# Substitutions in a minibinder against a bacterial UspA domain

This site on a bacterial UspA domain-containing protein posed a mixed chemical problem. An exposed strand offered backbone hydrogen bonds, while the neighbouring helix and loops set nonpolar side chains among charged ones. A binder had to cover the nonpolar surface without leaving polar groups buried and unpaired.

Target sequence: MKILVGFDGSNVSKAAIALAERHAAAFKAELIIAHSMVGGPEVPRKDFQIAENNLEHEKNRLLDKNVPCESILSVRGLQSGEDLVKLAEENEVDEIIIGVRRRSKVGKLLFGSTAQYVILTASCPVISVK

Starting minibinder, 88 residues: MLFTVTLYAILEDGKFEALMNQKVIDDSFDGALYAVDAMFEKLQSKIKRSKAKKFRLEIKDENGKVLRGTTVDKGEADDLRERFGLPQ

In silico complex, binder last:
Amino acid sequence: MKILVGFDGSNVSKAAIALAERHAAAFKAELIIAHSMVGGPEVPRKDFQIAENNLEHEKNRLLDKNVPCESILSVRGLQSGEDLVKLAEENEVDEIIIGVRRRSKVGKLLFGSTAQYVILTASCPVISVK
Amino acid sequence: MLFTVTLYAILEDGKFEALMNQKVIDDSFDGALYAVDAMFEKLQSKIKRSKAKKFRLEIKDENGKVLRGTTVDKGEADDLRERFGLPQ
């Protein structure tokens, strides 16, 4: 079993990894933790470095806990939701876990564009974590 | 295109130990070079902290073919950026 986890270093994406850890223990699954950036010459080098450092840190933490894990930094210019769905297809994952921030606007719940896209378009189960 | 960036320590018995292994998806090999360049200070730091005396930096394609690779002694770490052919 393969689980794709969307990760950008946010608290909700750390919560997504925590759920993925529990699923890996329960189902003997391997994890792919992916950070999808809109890359190119306009992305500050510092932001790229921070993203890569965060991925390495989480990958090593998971490996130290005997959770099979790979990390992917994607800078191929796709929107993050589109890129995560494509990664799920390319890696033939069995599920996607993403963090979502609940946004409240008078009488209405809103999700970010990444979460909305992944939930609506992925061909495998999607689990959102707040 | 999927690229794998790996920094190896070459141990005294000739065995390779991965100090860093990062998969990067980009449109081109030039993008992969940009990724290596962005990680370069971390690569040098890992070399300086390692007990090994020799190191190898590689970029591989999705089939494991080495597209670029450079071996340096620990004392040559400051020259690695130029020897690897990274953008200035």

Every structure, and every judgement of whether binding rose, fell or held, came from computation rather than measurement.

In the starting model, the binder's second strand paired with the backbone of target L73 and V75, and its first helix lay against the target helix bearing R45, F48, E52 and E56. Each variant was made from the best design so far and compared with it.

## 1. I25Y/D37E

Binder I25, in the second strand, lay against target I72, S74 and R76 and made the backbone hydrogen bonds to L73 and V75. Binder D37, in the first helix, formed a salt bridge with target R45. Grafting I25Y/D37E onto the starting design greatly loosened its predicted grip.

The variant could not be placed reliably on the target, so its contacts were unknown. A bulky tyrosine may have disturbed the strand pairing, but its effect could not be separated from that of D37E. Neither was kept.

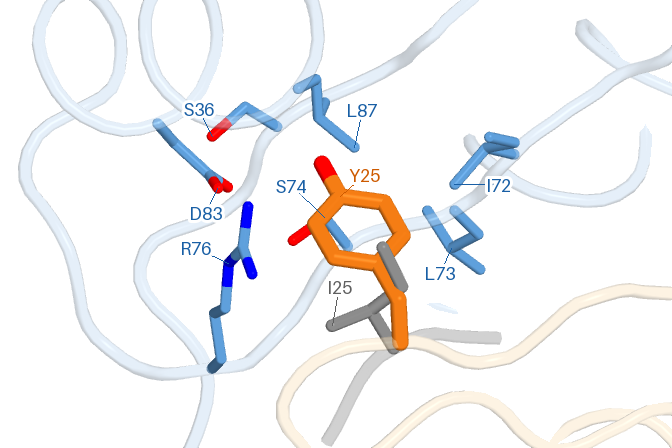
I25Y laid onto the earlier design's pose, with the old side chain gray, the new one orange and target residues, including I72, S74, R76 and L87, blue. Each close-up shows one of several predicted models, with close polar atoms joined by dashes; some don't hold up in repeat predictions, and the text doesn't count them.

## 2. A35F

The substitution A35F was made in the binder's first helix, where alanine touched only target F48. The predicted outcome for binding was a large improvement.

The phenylalanine kept that contact and reached target E52 and L73, spanning the target's helix and strand. Binder D37 and A38 also settled against target R45, and binder M39 against F48. The ring probably filled space that a methyl group had left empty, burying nonpolar surface. A35F was carried forward.

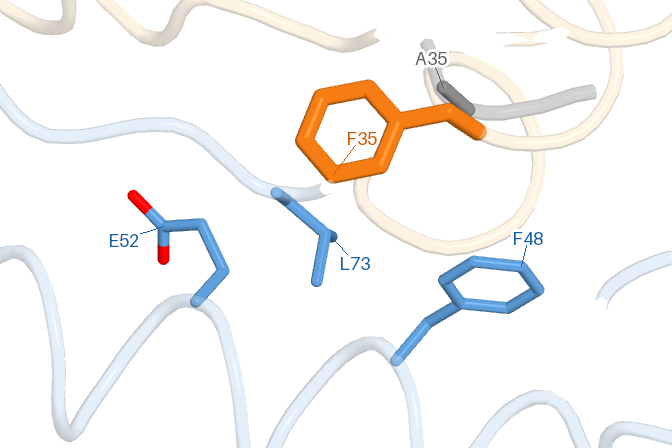
A35F with target F48, E52 and L73.

## 3. F40L/E41P

Binder F40 and E41, both in the first helix, had no lasting contact with the target. With F40L/E41P, the binder was expected to bind more tightly.

L40 remained out of contact, P41 only grazed target Q49, and binder D37 lost its packing against target R45. These contacts did not explain the gain. Proline restricts the backbone and might have adjusted the helix, but neither substitution was tested alone. Both were carried forward.

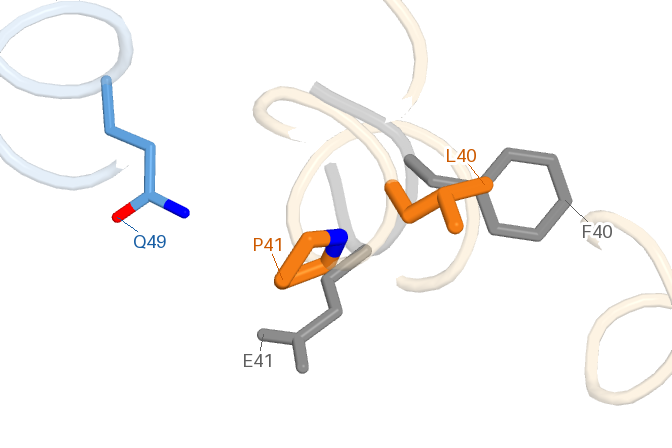
F40L/E41P with target Q49.

## 4. D26I

Binder D26, in the second strand, rested against target V75. Carrying D26I, the variant was predicted to be a stronger binder than the best design so far.

Isoleucine touched target P41 as well as V75, although binder D27 lost its contact with target R76. A hydrocarbon side chain probably suited these nonpolar neighbours better than a carboxylate, which is costly to remove from water. D26I was kept.

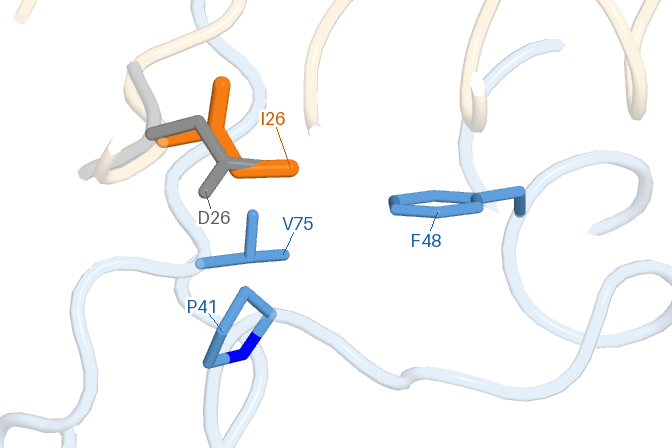
D26I with target P41, F48 and V75.

## 5. M39I

Binder M39 extended from the first helix across target F48, Q49 and E52. Introducing M39I left the modelled grip about the same.

Isoleucine reached only E52, which lost its packing against binder M20 and Q22, while binder D37 regained packing against target R45. The longer reach of methionine apparently added little, or its loss was offset. M39 stayed.

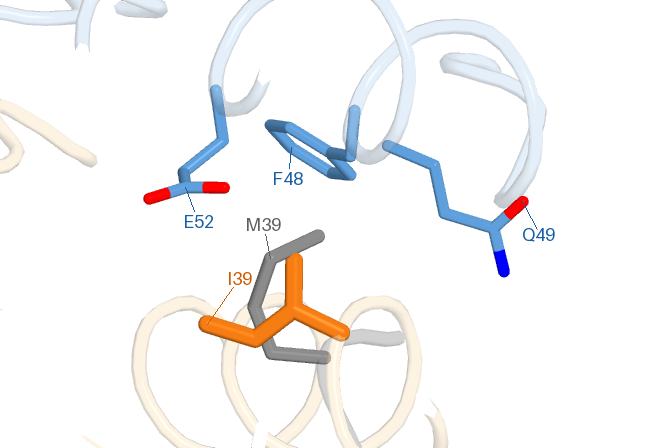
M39I with target F48, Q49 and E52.

## 6. N21Y/A38T

Two substitutions were made together, N21Y/A38T. Binder N21, in the second strand, had a backbone hydrogen bond to target K59. Binder A38, in the first helix, sat against target R45 and F48, with a backbone hydrogen bond to Q49. The computed result was a decline in binding.

Both backbone bonds survived. Threonine added a hydrogen bond to R45 and packing against Q49, but binder M39 lost contact with F48. The branched side chain may have crowded the two helices, although N21Y could also have been responsible. The pair was dropped.

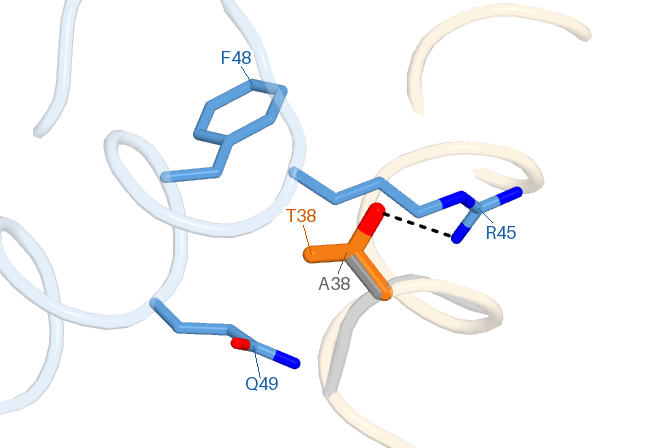
A38T with target R45, F48 and Q49.

## 7. I25L

In the paired strand, the side chain of binder I25 contacted target I72, S74 and R76. With I25L, the binder was expected to bind about as tightly.

Leucine preserved the backbone bonds and the contacts with S74 and R76, and traded I72 for target L87. Exchanging one aliphatic contact for another seemed to be an even trade. I25 was retained.

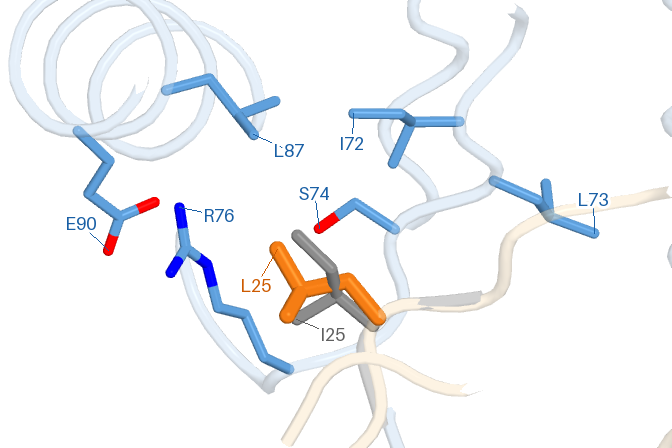
I25L with target I72, S74, R76 and L87.

## 8. D27V

Binder D27, in the loop after the second strand, only brushed target P41. Carrying D27V, the binder was predicted to differ little from the best design so far.

Valine leaned on target R76, but this contact at the rim of the site probably buried too little surface to matter. The substitution was not adopted.

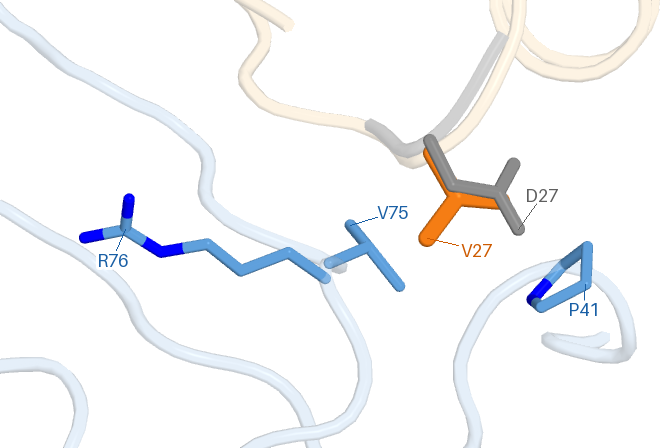
D27V with target P41, V75 and R76.

## 9. K23Y

Binder K23, in the second strand, lay along target E70 and I72, formed a salt bridge with E70 and paired with the backbone of L73. Grafting K23Y onto the best design so far sharply weakened its predicted hold.

Tyrosine kept the backbone bond and touched both side chains, but the salt bridge was gone. The lost charge was not necessarily the cause, since a broad, rigid ring may itself have fitted poorly beside the target strand. K23 stayed.

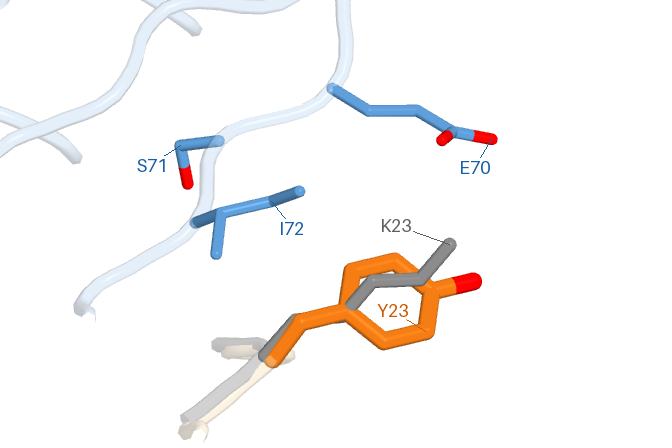
K23Y with target E70, S71 and I72.

## 10. K23S/I25F

The binder's second strand received K23S/I25F. Its lysine had contacted target E70 and I72, and its isoleucine target I72, S74 and R76. The outcome was a decline in predicted binding.

Backbone pairing persisted, but serine made no side-chain contacts, and phenylalanine lay against target S74, R76, L87 and E90. Neither position now covered target I72, a plausible cause of the loss, though the two effects were not separated. Both substitutions were discarded.

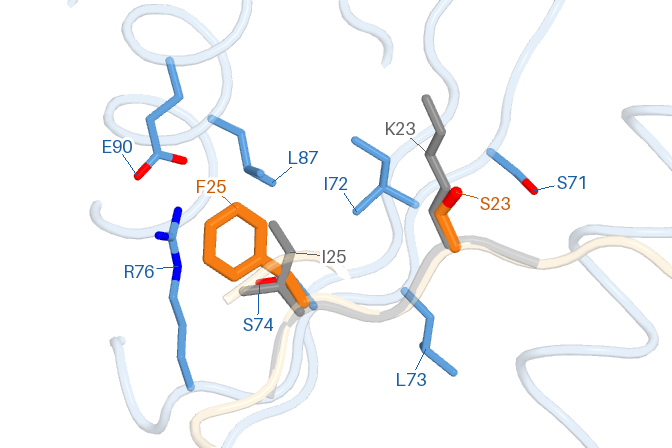
K23S/I25F with target I72, S74, R76, L87 and E90.

## 11. K23I

K23I replaced the binder lysine that bridged to target E70 and rested on I72. With this substitution, the binder was expected to hold about as tightly as before.

Isoleucine gave up E70 but kept the I72 contact and the backbone bond to target L73. The salt bridge therefore appeared dispensable when a strand-favoring aliphatic residue took over, which suggested that tyrosine had suffered at least partly from its shape. K23 was retained.

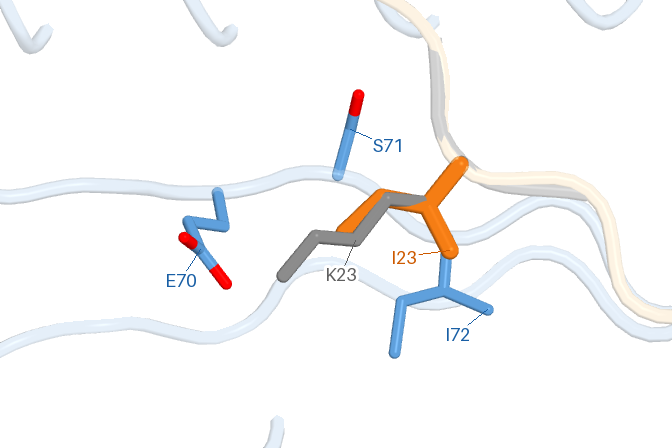
K23I with target E70, S71 and I72.

## 12. A38E

The methyl group of binder A38 faced target R45 and F48, where the two helices met. Carrying A38E, the variant was predicted to be a far weaker binder.

Glutamate kept the F48 contact and the backbone bond to target Q49, but lost contact with R45 despite their opposite charges. Binder D37 also lost its salt bridge to R45, and binder Y34 its hydrogen bond to the backbone of target V43. As the threonine variant had suggested, there was probably little room here for a larger, polar side chain. A38 stayed.

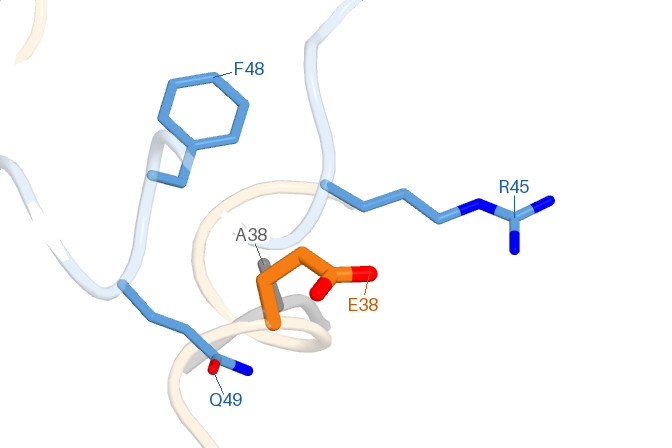
A38E with target R45, F48 and Q49.

## 13. Y34R

Binder Y34, in the first helix, touched target R45 and F48 and hydrogen-bonded to the backbone of V43. Placing Y34R on the best design so far left its computed grip essentially unchanged.

Arginine instead lay against target P41 and bonded to its backbone, while binder R81 came near the like-charged target R45. The new loop contact may have compensated, or the tyrosine may have contributed little. Y34R was not kept.

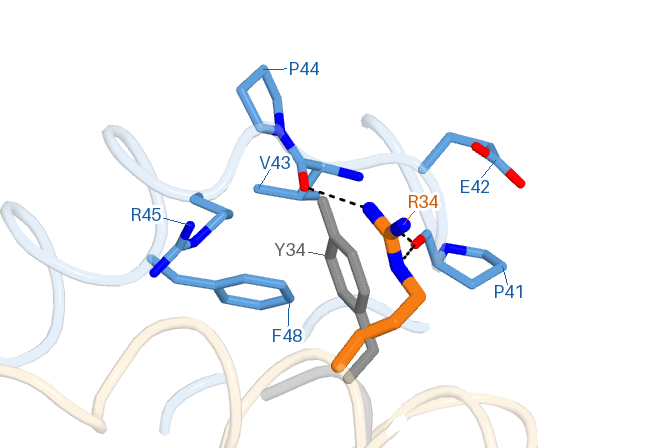
Y34R with target P41, V43, R45 and F48.

## 14. I26L

I26L was made in the binder's second strand, where isoleucine touched target P41 and V75. The prediction was no appreciable change in binding.

Leucine kept V75 and lost P41, while binder V24 gained contact with target L73. Nonpolar character beside V75 seemed to count for more than exact shape. I26 remained.

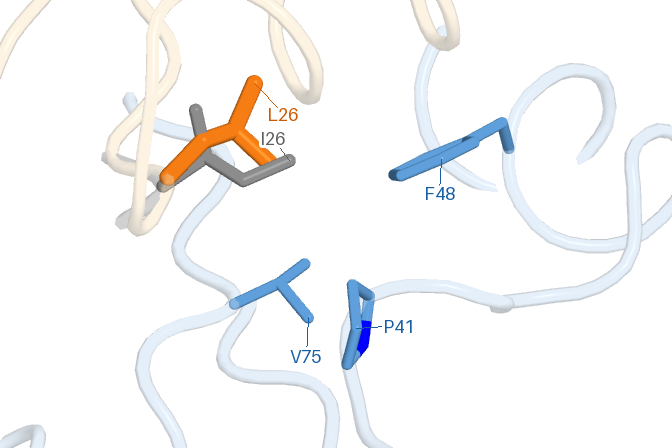
I26L with target P41, F48 and V75.

## 15. M20F

Binder M20, early in the second strand, rested on target E52. With M20F, binding was expected to be about as tight.

Phenylalanine touched the same residue and no other, so the ring apparently found no further surface to bury. M20 was retained.

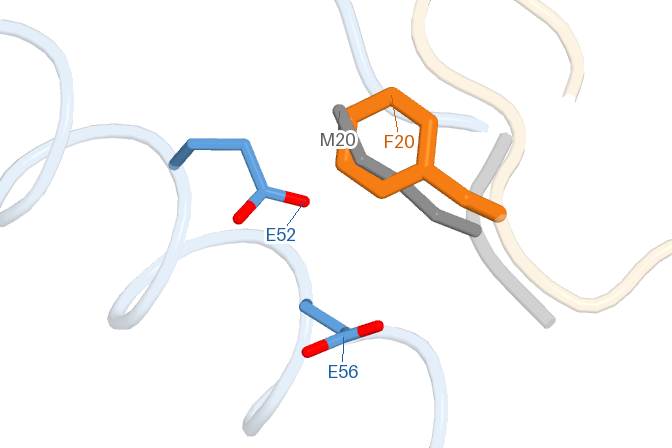
M20F with target E52 and E56.

## 16. Y34D

Y34D replaced the binder tyrosine that contacted target V43, R45 and F48. Carrying it, the binder was predicted to be much the same as the best design so far.

Aspartate only skimmed F48, and binder R81 again approached target R45. Shedding these contacts at so little cost implied that position 34 contributed less than its place in the interface suggested. Y34 stayed.

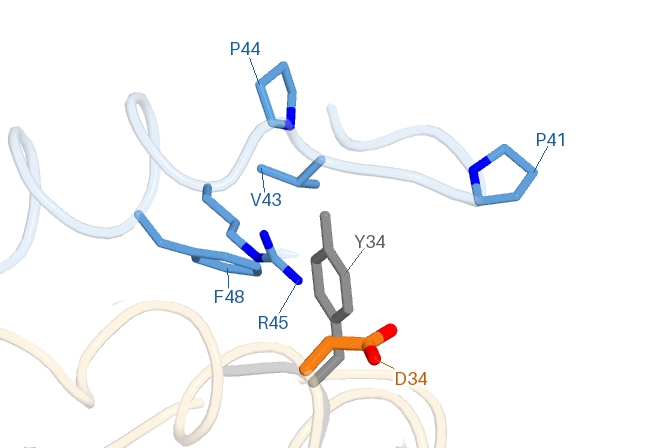
Y34D with target P41, V43, R45 and F48.

## The best design and what the target favored

The best design overall carried D26I/A35F/F40L/E41P. It was predicted to bind far better than the start, and its interface was modelled with confidence.

Final sequence: MLFTVTLYAILEDGKFEALMNQKVIIDSFDGALYFVDAMLPKLQSKIKRSKAKKFRLEIKDENGKVLRGTTVDKGEADDLRERFGLPQ

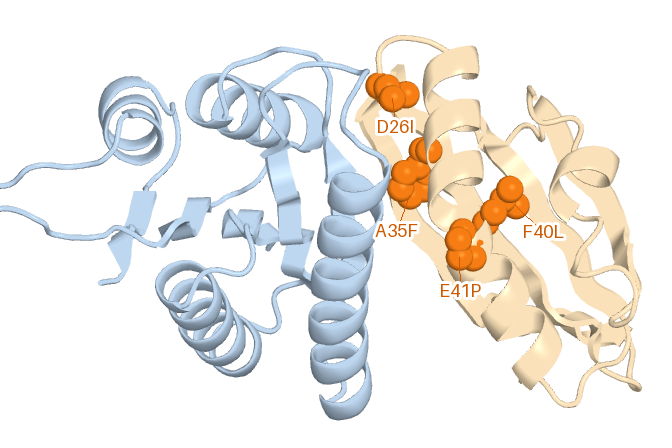
The whole final complex, with the target pale blue, the binder pale orange and the side chains of D26I/A35F/F40L/E41P as orange spheres.

The predictions favored a binder strand paired with target L73 and V75 and supported by nonpolar packing. The clearest preferences were phenylalanine at binder position 35, reaching target F48 and L73, and isoleucine or leucine at 26, beside target V75. Either aliphatic residue also served at 25, and lysine or isoleucine at 23, over target I72. F40L/E41P helped as a pair, for unclear reasons.

Salt bridges from binder D37 to target R45, binder K42 to target E52 and E56, and binder K46 to target E56 bordered this core, though none of those positions was varied alone. Binder positions 20, 27, 34 and 39 tolerated the substitutions tried.

The predictions favored keeping alanine at binder position 38, and argued most directly against glutamate there and tyrosine at 23. Aromatic rings at 25, serine at 23 and threonine at 38 were also suspect, but each appeared only alongside another substitution.